Designing a minibinder for a molybdenum cofactor guanylyltransferase

The starting design is a 93-residue minibinder that lays its first strand along a glycine-rich loop of its target, molybdenum cofactor guanylyltransferase from Niveibacterium. All structures and binding effects here are inferred by computation rather than observed.

Target: MSGDTITGLILAGGAGSRVGGVDKGWIEWQGRPLIEWVIDAIAPQVGPIIISANRNLDRYRALGFPVVTDLRPGFAGPLAGVEAGLAVATTPDVLVVPCDGPTLPTNLVERLHNTRGEARAATVSLDGRLNPLHSLLERALVANLSAWLDTGERKVATWLAAIGSVPVPFDDPSQFQNLNHGVDVKQGQSRV

Starting design: MNIEELKELLKKIKEELKIDIDYDLAAELLDKGESIEIDTYNKDGSFVGLGYDPEKGLQIAKGPSEADFDEEDVSDLPIEEVVEKLKKLLKNR

A model of the two together, with the target as the first chain:
Amino acid sequence: MSGDTITGLILAGGAGSRVGGVDKGWIEWQGRPLIEWVIDAIAPQVGPIIISANRNLDRYRALGFPVVTDLRPGFAGPLAGVEAGLAVATTPDVLVVPCDGPTLPTNLVERLHNTRGEARAATVSLDGRLNPLHSLLERALVANLSAWLDTGERKVATWLAAIGSVPVPFDDPSQFQNLNHGVDVKQGQSRV
Amino acid sequence: MNIEELKELLKKIKEELKIDIDYDLAAELLDKGESIEIDTYNKDGSFVGLGYDPEKGLQIAKGPSEADFDEEDVSDLPIEEVVEKLKKLLKNR
């Protein structure tokens, strides 16, 4: 299976109206920003890469990839970034990953693609529970997602269930850990 | 909550909760009638957010992650009560 038919979409979060808090993509881990680790992990598995972000846009663009911003205002959650990415992707399929999980497996796309089969989506599962921000989606789902978001729903797992996403079990949860604290922090965040 | 009260709330949040806030940008956006938001996280990775939207008012968001959260409308609460709710959410994580 060729990765050229799959766009990698990295969810860096934040709305353009974001005026405070933490931009997770720029938290450093082992001397490098989390987003750079994620890019390195998925780049061998996908063709184009797109970053979904609404703040620090020039900084994200400096990484060398297109940056897309949300198509809707307010607390729309990560699905707004997915919507924006699906709307611009040029490949039939899109891999969605968060920007703060630097230890992704090298077979992520292969496992999701092969297990999805004819379904429209596949999602990582760990111990029988969906890990919703690690999904392979048909690009054509963008219209369904936009209609879903128009109803006011924001929960990723609920949308994935509604579209029949196939759970794909992985054995090692450490490959999907988000790094939220307890590491070297170089970004100025919740400090005076 | 009116615009001047929102600005005071942001000042209290920055000072009392030690959250990094671009106050000049926030004030500019609020004066233009635009939305603002602040996203932060506890040590366990749980999400705590504060957002203002001219249509929806002031909302506190809380959940295990930014992929799975609920919102509470706090538009009618006094500034001090909003600050205390945020302190609770951030202290218990």

Binder D20, D22, E37 and D39 form backbone hydrogen bonds with that loop, while binder L25, A26 and I36 gather around target V19. Binder Q59, A61, F69 and E71 cover target F75, and binder A67 sits against target L133 and V156. Acidic binder residues pair with target R18, K24, R154 and K155. Each mutant is made from the best design so far and compared with it.

True or false: D20Q, I38L and F69Y together make a weaker binder.

Prediction: True, it becomes weaker. Originally, binder D20 bonds to the backbone of target G21, I38 touches target G20, and F69 meets target F75, G77 and R154. The mutant cannot be placed reliably, so its contacts offer no explanation.

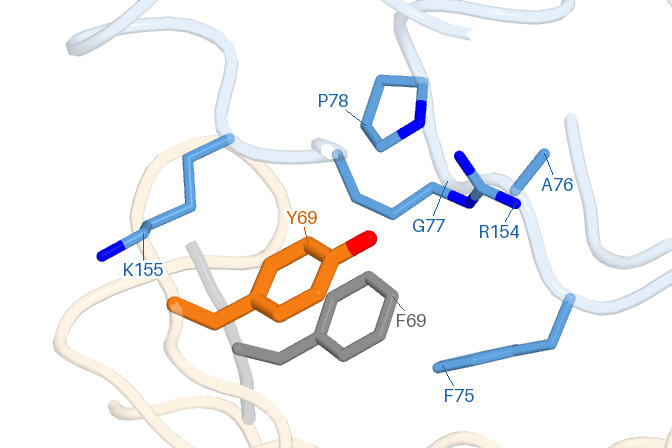
Binder F69Y near target F75, G77 and R154, with the old side chain gray, the new one orange and target residues blue. Dashes in these pictures mark polar contacts in a single prediction; a bond that most other predictions lack is treated as absent in the text.

Is a mutant with just D20Q and F69Y expected to keep, gain or lose binding?

Prediction: Likely to lose binding, again without a dependable pose. These two loop replacements, which remove a charge and add a hydroxyl, do harm even without I38L, though either could be responsible.

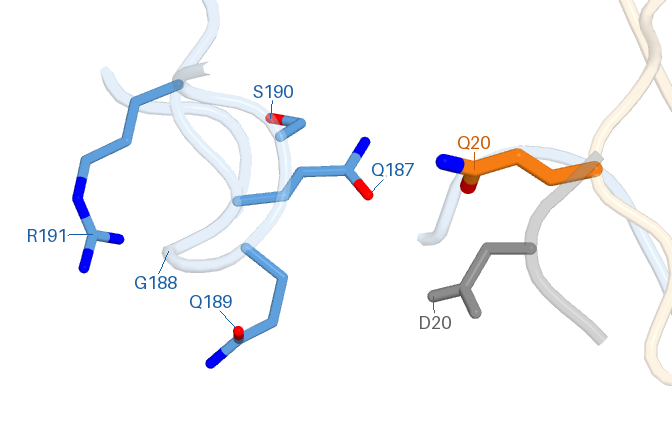
Binder D20Q with target Q187 through R191.

True or false: D20Q with I21L would cost the binder some of its binding.

Prediction: True, some is lost. Binder I21 originally only grazes target V19 and G20, and the new arrangement is uncertain. D20Q is common to every loss so far, which makes it suspect, but it is never tested alone.

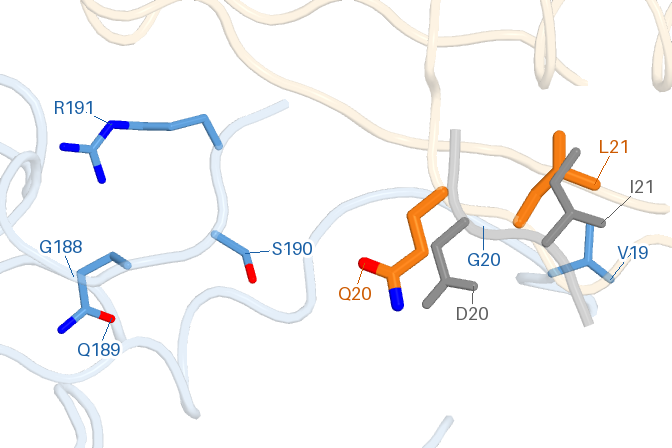
Binder D20Q and I21L with target V19, G20 and G188 through R191.

Quick check on E37Q, G49N and A67V: gain, loss, or wash?

Prediction: Loss. Before the change, binder E37 bonds to the glycine-rich loop, G49 on the second strand skims target F75, and A67 fits against target L133 and V156. Larger residues at 49 and 67 might crowd these surfaces, but no trustworthy pose confirms it.

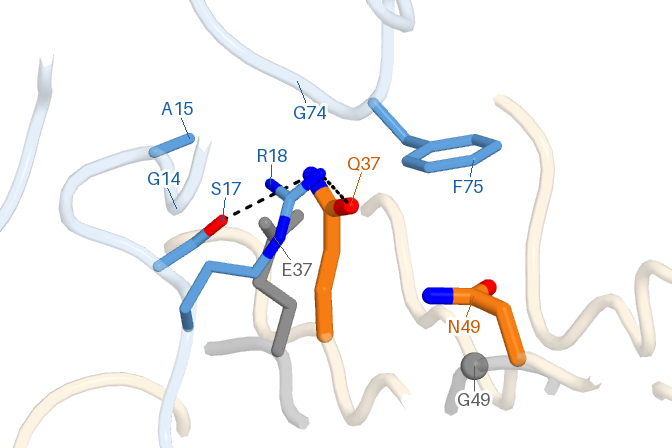
Binder E37Q and G49N near target A15, R18 and F75.

Do L17P, E37D and I38K leave binding intact?

Prediction: No, they impair it. Binder L17 has no lasting target contact, but proline could disrupt its helix. On the first strand, aspartate shortens the reach toward target A15, and lysine puts a charge where isoleucine met target G20. These remain guesses because the pose is unresolved.

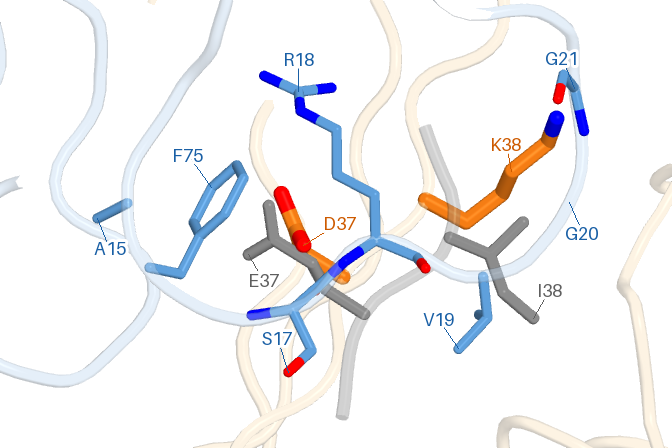
Binder E37D and I38K near target A15, R18, V19 and G20.

Do D22K, L29Y and A67S strengthen binding to the target?

Prediction: No, binding gets weaker. The replacements reverse a charge beside target V19, enlarge a helix residue touching target S17, and bring a hydroxyl toward nonpolar target L133 and V156. With no reliable placement, the cause stays open.

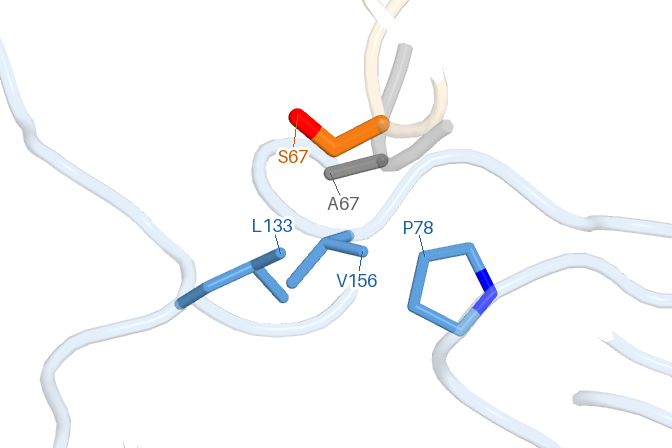
Binder A67S near target P78, L133 and V156.

True or false: E37Y, I38V and F69I make a weaker binder.

Prediction: False; binding barely shifts. Binder Y37 keeps the backbone bonds to target S17 and V19 and adds a bond to target G74, while V38 still touches target G20. Binder I69 gives up the contacts of the phenylalanine ring. Gains and losses may cancel, and the starting design remains the best design so far.

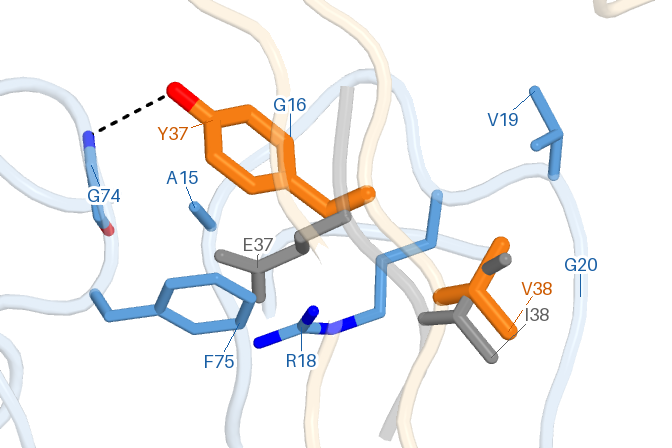
Binder E37Y and I38V near target G16, G20, G74 and F75.

Should the mutant with E37S, G45F and L50V keep, gain or lose binding?

Prediction: Likely to gain binding, by a large margin. Binder G45, on the second strand, had no regular partner. F45 reaches target I27, L179, N180, V185 and Q187, and its backbone bonds to N180. Binder S37 hydrogen bonds along target G16 through V19, while V50, like the leucine before it, only brushes target F75.

Elsewhere, binder D39 trades its salt bridge with target R18 for a bond to the backbone of target A15, binder D20 pairs with target R55, and binder A67 loses its backbone bond to target V156. Covering a largely hydrophobic patch and fitting the loop more closely could both help, though neither is isolated. All three replacements are carried forward.

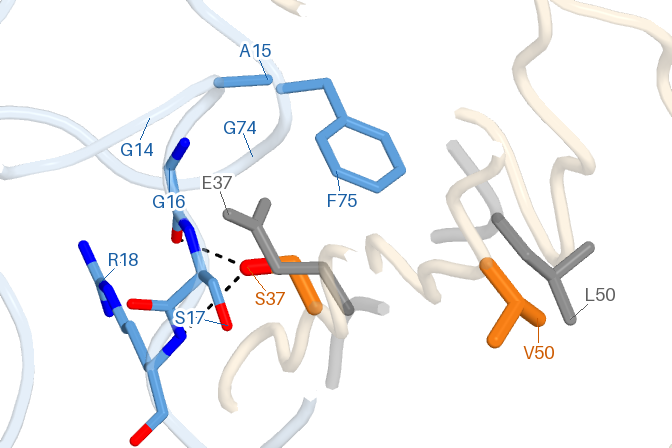
Binder E37S and L50V near target G16, S17, R18 and F75.

True or false: T40G, Y41K and P64L would cost some binding.

Prediction: True, and the loss is large. Binder Y41 lay against target V22 and K24, whereas K41 pairs with target D184 in a shifted pose. Binder G40 loses a faint touch on target V22, and L64 lacks proline's backbone bond to target N180. The new salt bridge apparently cannot make up for the missing ring and a possibly looser backbone.

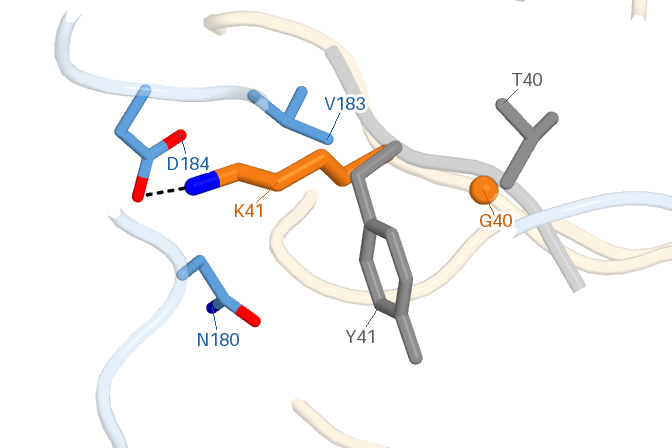
Binder Y41K and T40G near target N180, V183 and D184, with the old binder laid onto the new pose.

E66I with E71V: gain, loss, or wash?

Prediction: Gain. Binder loop residue 66 gives up its salt bridge with target K24 and now rests on target G14 and P78. On the fourth strand, V71 loses the charge pairing with target R154 but touches both it and target F75. Binder A67 also regains its backbone bond to target V156. Branched nonpolar side chains may suit these surfaces because they shed water more easily than glutamate. Both replacements join the best design so far.

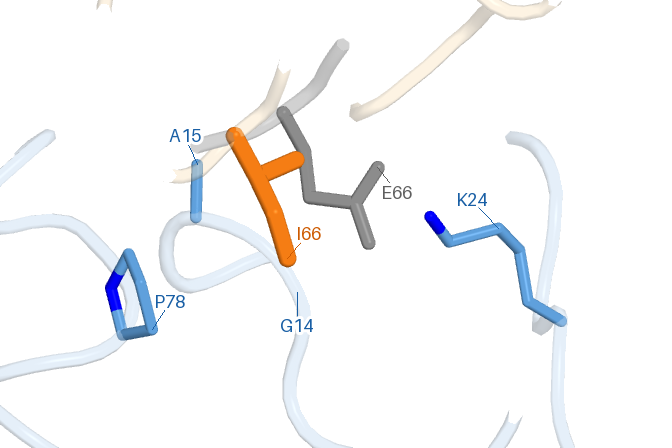
Binder E66I near target G14, A15, K24 and P78.

Do I21L, I38L and F69Y leave binding intact?

Prediction: No, they impair it. Both leucines meet target V19 and G20 much as the isoleucines did. Binder Y69 gains a hydrogen bond to the backbone of target G77 but leaves target A15 and F75, and binder F47 also parts from F75. The added bond may not repay the lost nonpolar contact, although the leucines could contribute too.

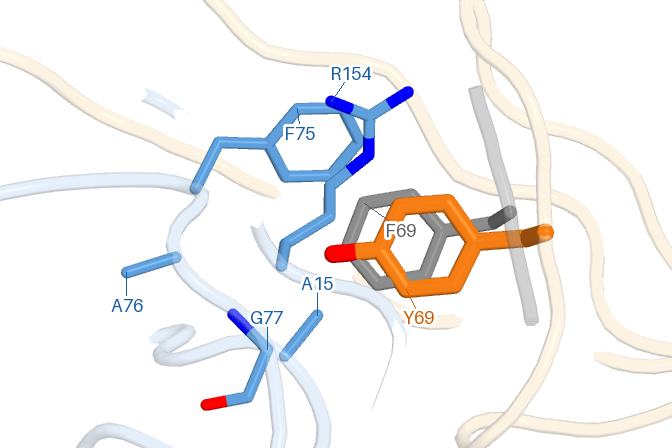
Binder F69Y near target A15, F75, G77 and R154.

Do D39E and V50L strengthen binding?

Prediction: No, it gets weaker. Binder E39 still bonds to target A15 and G20 but lacks aspartate's backbone bonds to target S17 and V22. The restored L50 remains at the fringe of target F75. The longer acid plausibly disturbs the fit between strand and loop, but its effect cannot be separated from that of V50L.

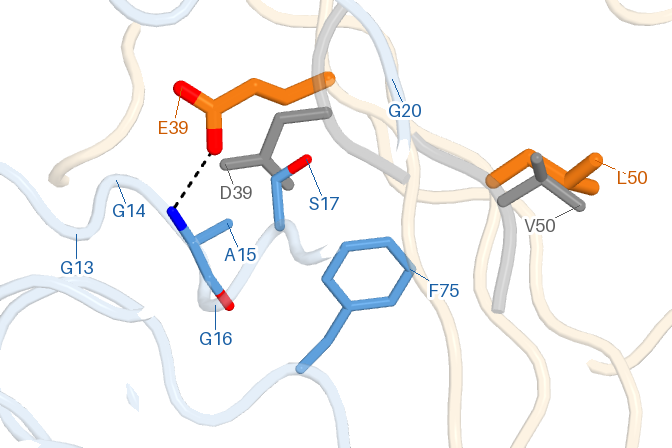
Binder D39E and V50L near target A15, S17, G20 and F75.

True or false: L17F, L29V and A67V make a weaker binder.

Prediction: True, far weaker. Binder position 17 stays off the interface, and V29 no longer reaches target R18. Binder V67 touches target P132 as well as L133 and V156, but loses the backbone bond to V156. Its bulk may hold the backbones apart, while F17 might disturb the binder's own fold.

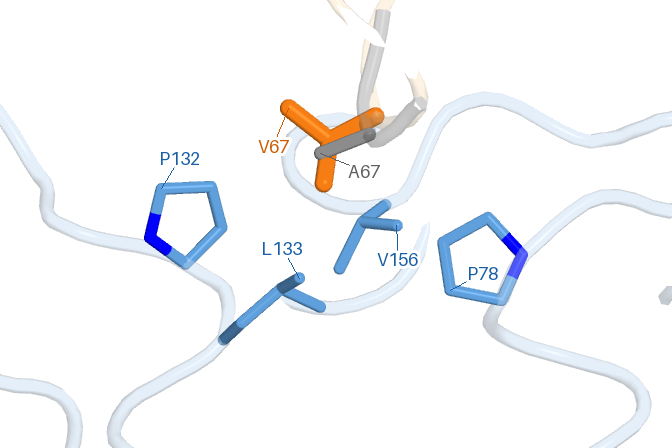
Binder A67V near target P132, L133 and V156.

Is the mutant with L17M, I66N and D68Y expected to keep, gain or lose binding?

Prediction: Likely to lose a great deal. Beyond the helix change at 17, it makes the binder residue facing target G14 and P78 polar and removes the charge that paired D68 with target K155. Either could matter, but the complex is too uncertain to reveal new contacts.

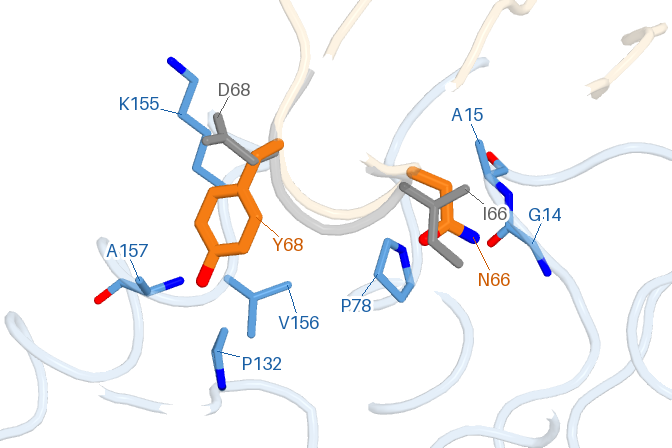
Binder D68Y and I66N, laid onto the earlier design's pose, near target G14, P78 and K155.

True or false: D20Y, S35Y and D39Y would cost the binder some binding.

Prediction: True, binding declines. Binder Y20 keeps its backbone bond to target G21, while Y35 swaps a bond with target R18 for contact with target G74 and F75. Binder Y39 still bonds to target A15 but loses its backbone bonds to target S17, G20 and V22. The added aromatic contact seems a poor exchange for close pairing with the loop.

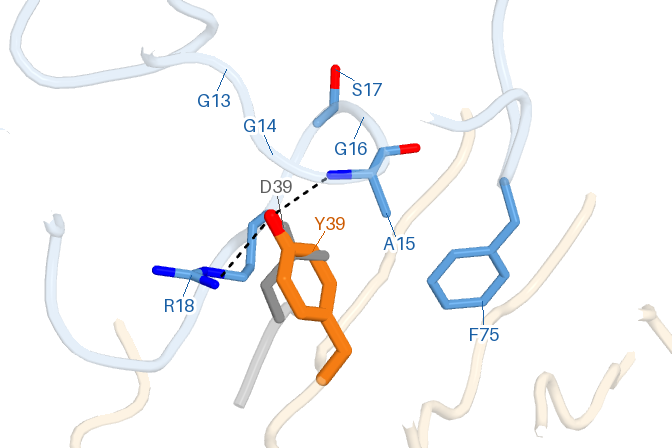
Binder D39Y near target G14, A15, R18 and F75.

The best design overall carries E37S, G45F, L50V, E66I and E71V. It is predicted to bind far better than the starting design, with a confidently modelled interface.

Final design: MNIEELKELLKKIKEELKIDIDYDLAAELLDKGESISIDTYNKDFSFVGVGYDPEKGLQIAKGPSIADFDVEDVSDLPIEEVVEKLKKLLKNR

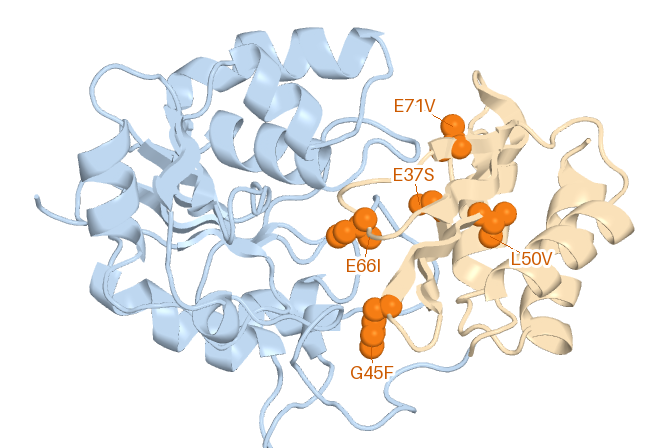
The final complex, with the target pale blue, the binder pale orange and side chains that differ from the start as orange spheres.

The predictions favor a binder that follows the target's glycine-rich loop through backbone hydrogen bonds, with short polar side chains at binder 37 and 39 and nonpolar ones at 25, 26, 36 and 38 around target V19. They favor rings at binder 45, against target I27, L179 and V185, and at 41, against target V22 and K24. Target F75 is covered by binder F47, F69 and V71, although isoleucine at 69 is tolerated in one combination. Nearby, the preferred pattern is a branched nonpolar residue at binder 66, a small alanine at 67, and acids at 68 and 70 facing target K155.

The predictions argue against lengthening binder 39, enlarging 67, or placing lysine at 41, asparagine at 66 or tyrosine at 69. Because every mutant combines replacements, these preferences are firmer for the combinations than for any single position.